# A minibinder at the loops and strands of an MmcQ/YjbR protein

A histidine on a loop of the target, an MmcQ/YjbR family DNA-binding protein, was the landmark of this site, with parts of a 66-residue helical minibinder gathered around it. All structures and effects described here were computed, and none was measured.

Target sequence: MTADELREFCLSLLEAGEEFPFGPETSVFKVGGKIFAISRLEAEPLGVSLKIDPVLGEQLRGSYDSVGLAYHLNKKHWVTVTFGGDAEDELVRGLLEDSHDLVRPKRRRGRGQPEAAG

Starting binder: HFSPAERAVLLRAAKVYMASPAGPREAALQTRRKLGLSEGEFAMFLRVKASDLQDEILDEVARLSQ

Here is the predicted structure of the unmutated complex.
């Protein structure tokens, strides 16, 4: 996956945006005011940091050489994936979708109806 | 549970810390030096950096960058 493909994929997710709060070389992808991915898109090798369920993160770090601890981030909730290694692009796309879903604003099921809730 | 002054320190520190290409320990020391953090301010920053509260601070920095 190229840097342009990574950027385009992150921005294709519902309501996703890109900002540069830590400097122009670091893309921060967010939804609903919360960060779901961080990447230095000009870095070699290309990588991306994303939020993850802590149990799954530990399992992936144990299973893939290209899944490691995240740069400066809470190691419990973040992993960094390096492209071009043993984690396939399709796995990384799924992880980015999951990260986006973890942080996006949630509404009650049924949009407006119900009640699920009081 | 941070005062406005404490929150301002945390936001500035997170921005400097995350921008550093150094490893975590050196980046934290660079942050203290660049911002002139007092001993108490630096201790607060280190506690937040090591906790789940880091994500709240980073999310706020990203929202303010607009």
């Amino acid at each position: 996956m190229t840097a342009d493909e990574l950027r385009e994929f992150c921005l294709s997710l519902l309501e996703a945006g890109e900002e540069f709060p830590f400097g122009p070389e670091t893309s921060v992808f967010k939804v609903g005011g919360k960060i779901f991915a961080i990447s230095r898109l000009e870095a070699e090798p290309l990588g991306v940091s994303l939020k993850i369920d802590p149990v799954l993160g530990e399992q992936l770090r144990g299973s893939y050489d290209s899944v490691g601890l995240a740069y400066h981030l809470n190691k419990k909730h973040w992993v960094t994936v390096t492209f071009g290694g043993d984690a396939e692009d399709e796995l990384v796309r799924g992880l980015l979708e999951d990260s986006h879903d973890l942080v996006r604003p949630k509404r009650r099921r049924g949009r407006g109806q119900p009640e699920a809730a009081g | 549970h941070f005062s406005p002054a404490e929150r301002a320190v945390l936001l500035r520190a997170a921005k400097v810390y995350m921008a550093s290409p150094a490893g975590p320990r050196e980046a934290a020391l660079q942050t203290r030096r660049k911002l002139g953090l007092s001993e108490g301010e630096f201790a607060m920053f280190l506690r937040v950096k090591a906790s789940d509260l880091q994500d709240e601070i980073l999310d706020e920095v990203a929202r303010l960058s607009q």

In the starting model, binder helices 1 and 2 met that histidine, H72. Helix 1 also lay against target F22 and L73, while helix 4 ran from target N74 past K51, W78 and I35 to P21. Each design added one mutation to the incumbent, the best binder up to that point, and was compared with it.

## Helices 1 and 4 beside the target's loops

The short version for K15→E: much worse predicted binding. In helix 1, K15 had only grazed target P21 and F22, yet with glutamate the binder could not be placed reliably. Such light contacts did not explain the loss, though reversing a charge can matter beyond direct neighbours.

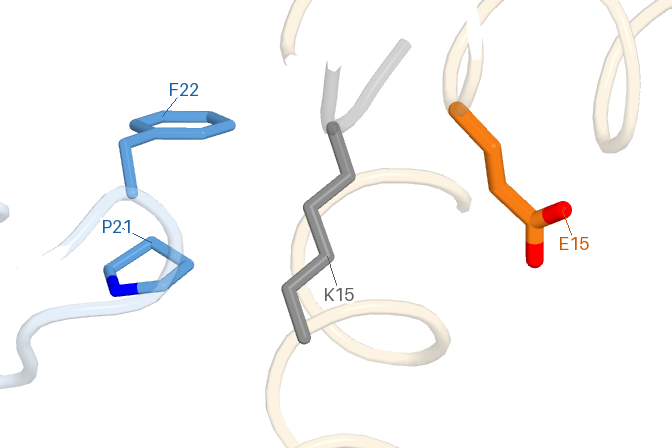
K15→E beside target P21 and F22, with the old side chain gray, the new one orange and target residues blue. These views use one predicted model apiece and draw its polar contacts as dashes; a bond that most other predictions lack is treated as absent in the text.

My read on S65→W was a loss in predicted affinity. Serine, near the end of helix 4, rested against target P21, and tryptophan did the same. The much larger side chain found no new partner, so its bulk may simply have been awkward at this edge.

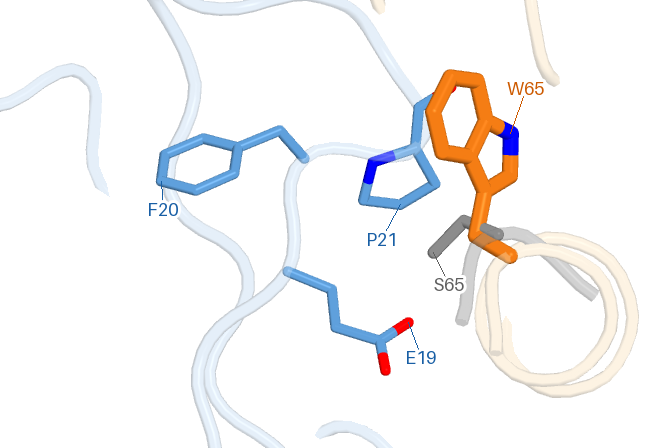
S65→W with target E19, F20 and P21.

Once M18→Y was in the sequence, predicted affinity was far lower. The helix 1 methionine had nestled among target F22, H72 and L73, whereas the tyrosine design had no dependable binding geometry. A flexible, unbranched chain plausibly fitted where a rigid ring could not.

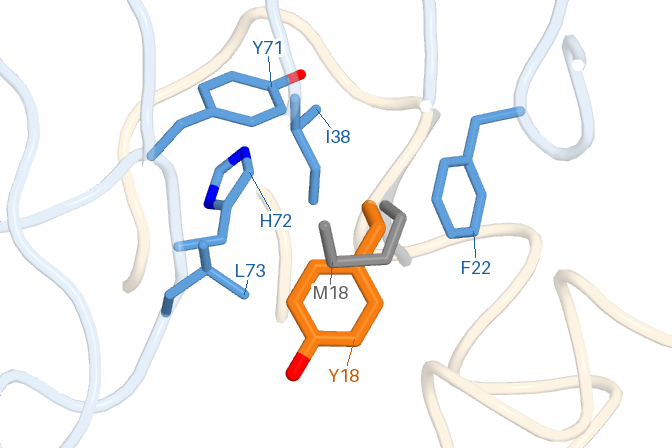
M18→Y among target F22, I38, Y71, H72 and L73.

Y17→T, within the binding region, was predicted to strongly disfavor binding. The tyrosine on helix 1 had leaned on target H72, and with threonine the complex became uncertain. Threonine cannot offer histidine a broad aromatic surface, and its branching suits helices poorly; either could have contributed.

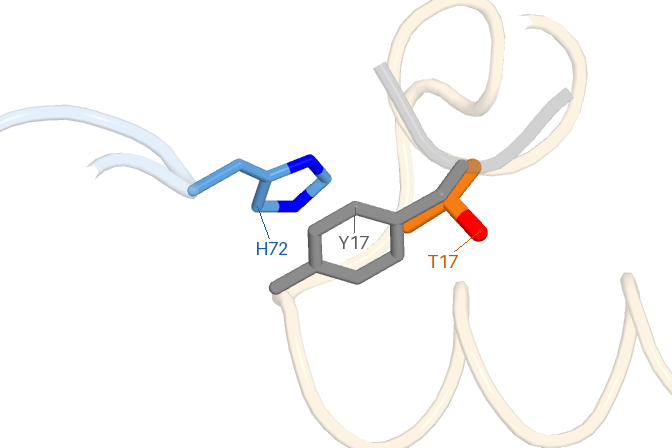
Y17→T near target H72, with the variant laid onto the earlier design's pose.

In short, M18→F was expected to make binding much worse. Methionine's contacts with target F22, H72 and L73 again gave way to an unreliable model. Because phenylalanine lacks tyrosine's hydroxyl, the ring itself seemed the shared problem. The starting binder remained the incumbent.

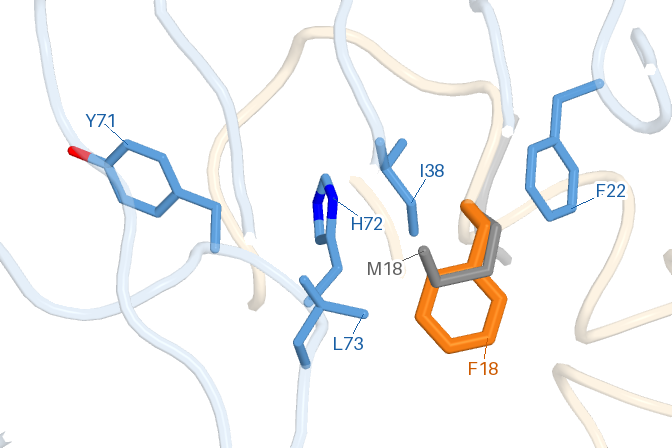
M18→F among target F22, I38, Y71, H72 and L73.

I read Q54→Y as a gain in modelled affinity, and it became the incumbent. Glutamine, early in helix 4, had hydrogen-bonded to the backbone of target H72 and N74 and lain against L73. Tyrosine only brushed these residues in this model, so the contacts did not account for the gain.

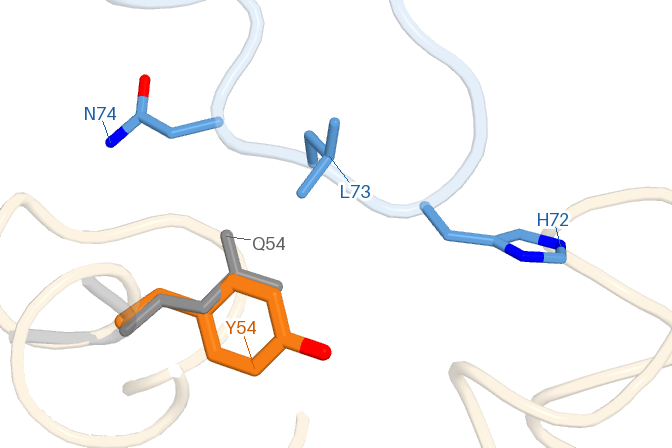
Q54→Y beside target H72, L73 and N74.

With M18→L in the sequence, expected affinity was lower, and methionine stayed. Leucine still touched target F22, H72 and L73, and binder Y54 even gained a hydrogen bond to the H72 backbone and contact with L73. Together with the aromatic replacements, this suggested that shape mattered at position 18 as well as hydrophobicity.

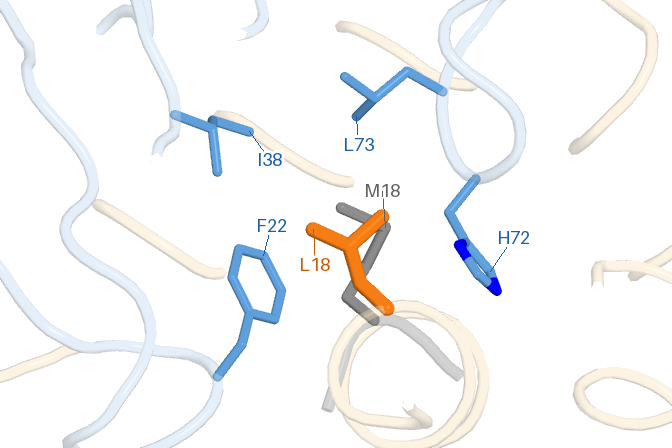
M18→L among target F22, I38, H72 and L73.

## Helix 4 across the target's strands

At the interface, D59→T heavily disfavored binding in the prediction. Aspartate had rested on target K34 and hydrogen-bonded to the backbone of I35; threonine left the binder without a credible placement. A carboxylate is a good acceptor for a backbone amide, a role that neutral, branched threonine probably could not fill here.

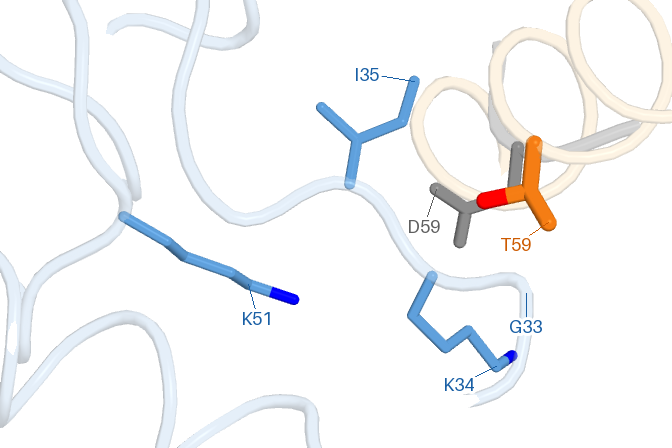
D59→T with target G33, K34, I35 and K51.

The brief verdict on A62→F was that binding was predicted to be much weaker. Alanine had sat against target I35, and no trustworthy complex emerged with phenylalanine. Where a methyl group already reached the target, a ring may have had too little room.

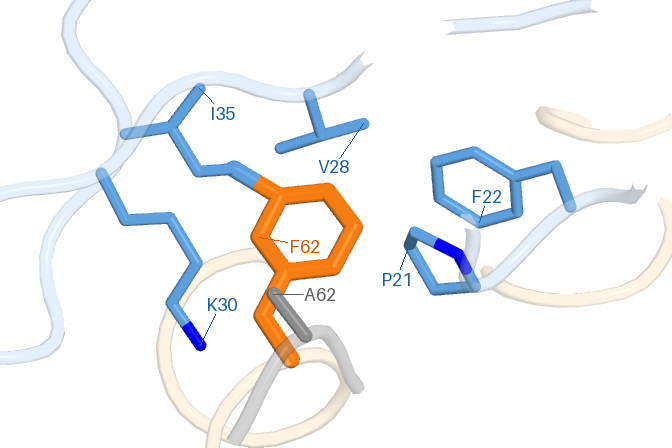
A62→F near target P21, F22, V28, K30 and I35.

My reading of D55→V was a large loss in predicted affinity. Aspartate had lain against target K51 and W78, making a salt bridge to the lysine and a hydrogen bond to the tryptophan. The valine design could not be placed with confidence, plausibly because a nonpolar side chain satisfies neither partner.

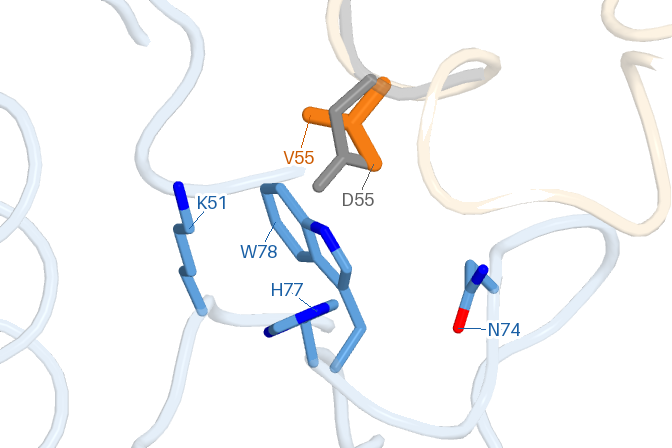
D55→V with target K51, N74, H77 and W78.

## Around the target's histidine loop

Once Y17→A was in place, computed affinity fell. Tyrosine's contact with target H72 disappeared, and alanine found no lasting partner. Binder A62 gained contact with target K30, but this apparently did not make up for removing the ring.

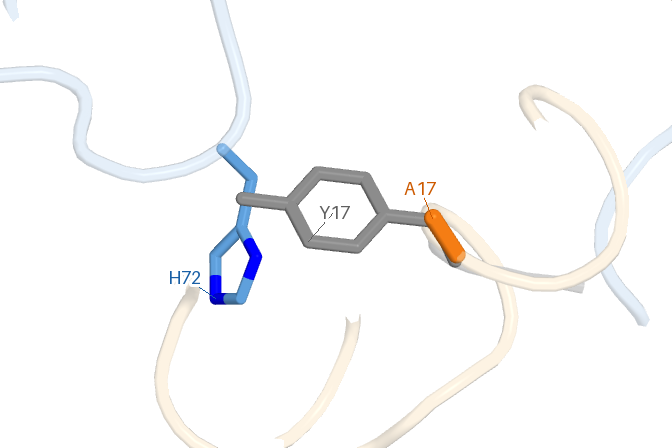
Y17→A beside target H72.

S51→F, in the binder loop before helix 4, was predicted to disfavor binding. Serine's backbone had hydrogen-bonded to target N74, while phenylalanine made no consistent contact. A side-chain change can disturb a backbone bond, perhaps here by shifting the loop.

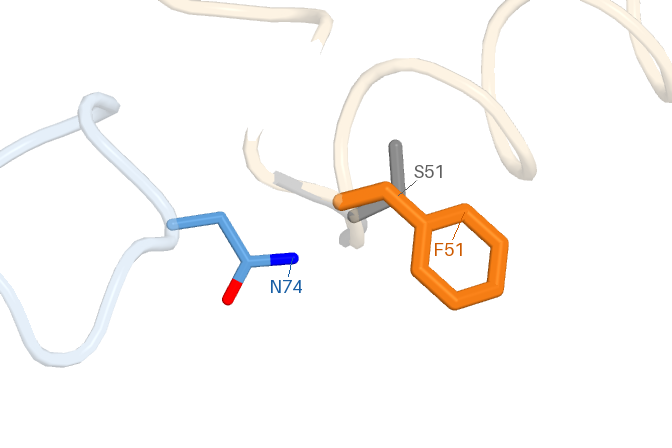
S51→F beside target N74.

The short version for G23→T: no real change in predicted binding. Both glycine and threonine merely skimmed target H72 from a binder loop. The backbone of binder S20 gained a hydrogen bond to H72 without evident benefit, and the incumbent kept its glycine.

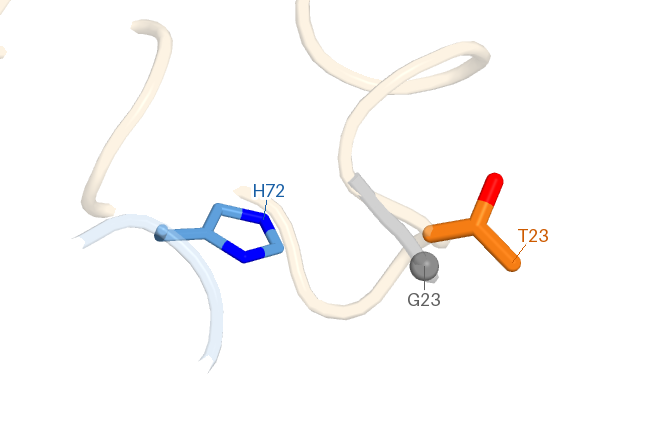
G23→T near target H72.

I read L58→F as a steep drop in expected affinity. This helix 4 leucine had touched target F22, and with phenylalanine the binder's position became doubtful. Pairing aromatic rings can be favorable, but the larger side chain may have fitted poorly in this space.

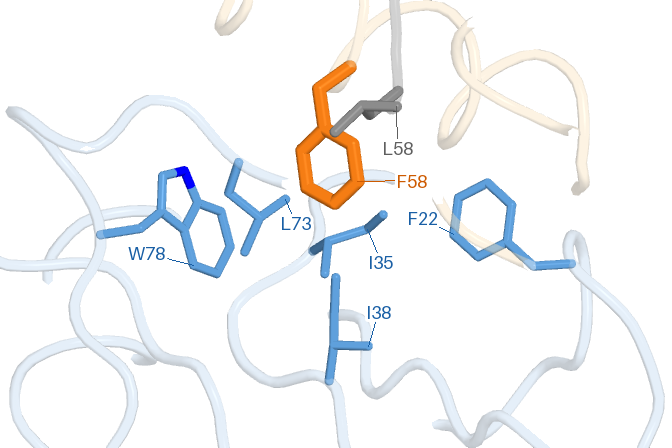
L58→F among target F22, I35, I38, L73 and W78.

After Y17→M entered the sequence, predicted affinity was far lower. Methionine lay against target H72 as tyrosine had, and binder D52 gained a hydrogen bond to target N74, so the contacts left the loss unexplained. Alongside threonine and alanine, it suggested a preference for tyrosine's flat ring.

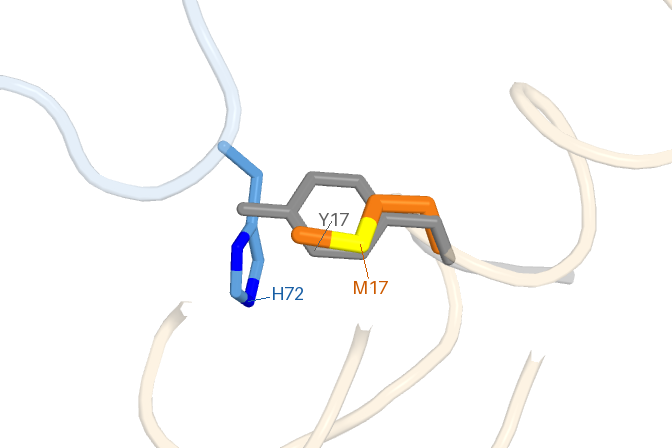
Y17→M beside target H72.

P24→E, at the start of helix 2, was predicted to favor binding, and it joined Y54 in the incumbent. Glutamate kept proline's contact with target H72, adding a hydrogen bond to its backbone and a salt bridge with target K75. Binder Y54 also gained a hydrogen bond to the H72 backbone and contact with target L73. Pairing with the lysine was a plausible cause, though these effects could not be separated.

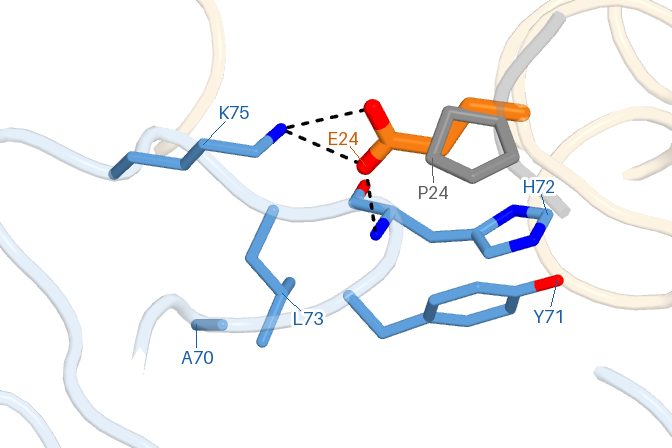
P24→E with target A70, Y71, H72, L73 and K75.

## The middle of the helix 4 interface

In brief, L58→F on this new incumbent made predicted binding much worse. Leucine here had only grazed target F22, I35 and L73, whereas phenylalanine pressed against those and also I38 and W78. Elsewhere, binder S20 gained a backbone hydrogen bond to target H72, binder D52 a salt bridge with target K76, and binder D55 contact with target N74. The added contacts may have reflected crowding that shifted the interface.

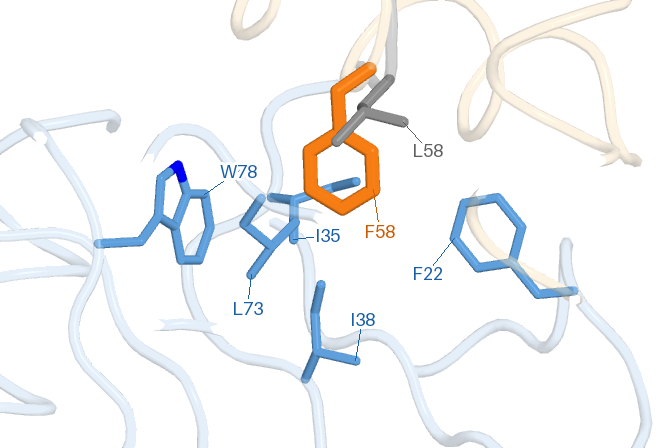
L58→F in the E24 background, with target F22, I35, I38, L73 and W78.

My read on D55→A was a large loss in computed affinity. Alanine scarcely reached target K51, giving up the salt bridge and the hydrogen bond to target W78. Since small, helix-friendly alanine suffered as valine had, the missing carboxylate was the likeliest common cause.

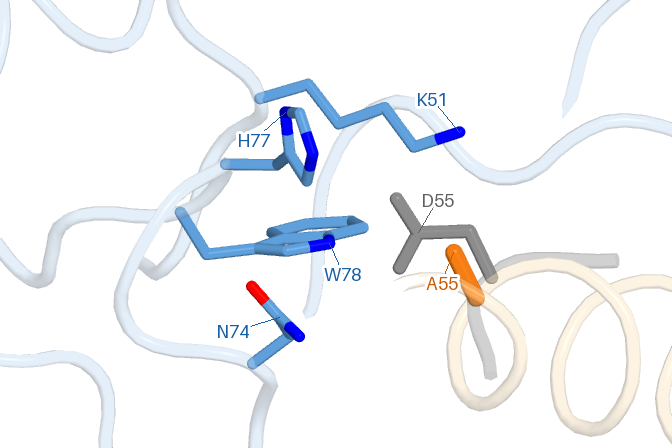
D55→A with target K51, N74, H77 and W78.

## The interface as a whole

The best design carried Q54→Y and P24→E, and its predicted binding was far better than that of the starting binder, with a confidently modelled interface.

Final binder: HFSPAERAVLLRAAKVYMASPAGEREAALQTRRKLGLSEGEFAMFLRVKASDLYDEILDEVARLSQ

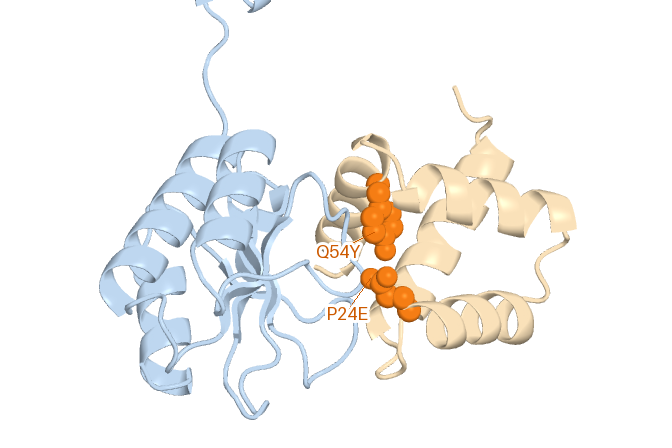
The final complex, with the target pale blue, the binder pale orange and the side chains changed by P24→E and Q54→Y as orange spheres.

Around target H72, the predictions favored tyrosine at binder positions 17 and 54, and glutamate at 24 within reach of target K75. Among target F22, H72 and L73, they favored flexible methionine at binder position 18. Along helix 4, they favored aspartate at 55 for target K51 and W78, and at 59 for the backbone of target I35, with leucine at 58 and small alanine at 62.

The predictions argued against the aromatic replacements tried at binder positions 18, 51, 58, 62 and 65, against removing either of those aspartates or the Y17 ring, and against reversing the charge of K15. Overall, they favored acidic groups placed by particular target lysines and hydrogen-bond donors, and hydrophobic side chains matched to the available space.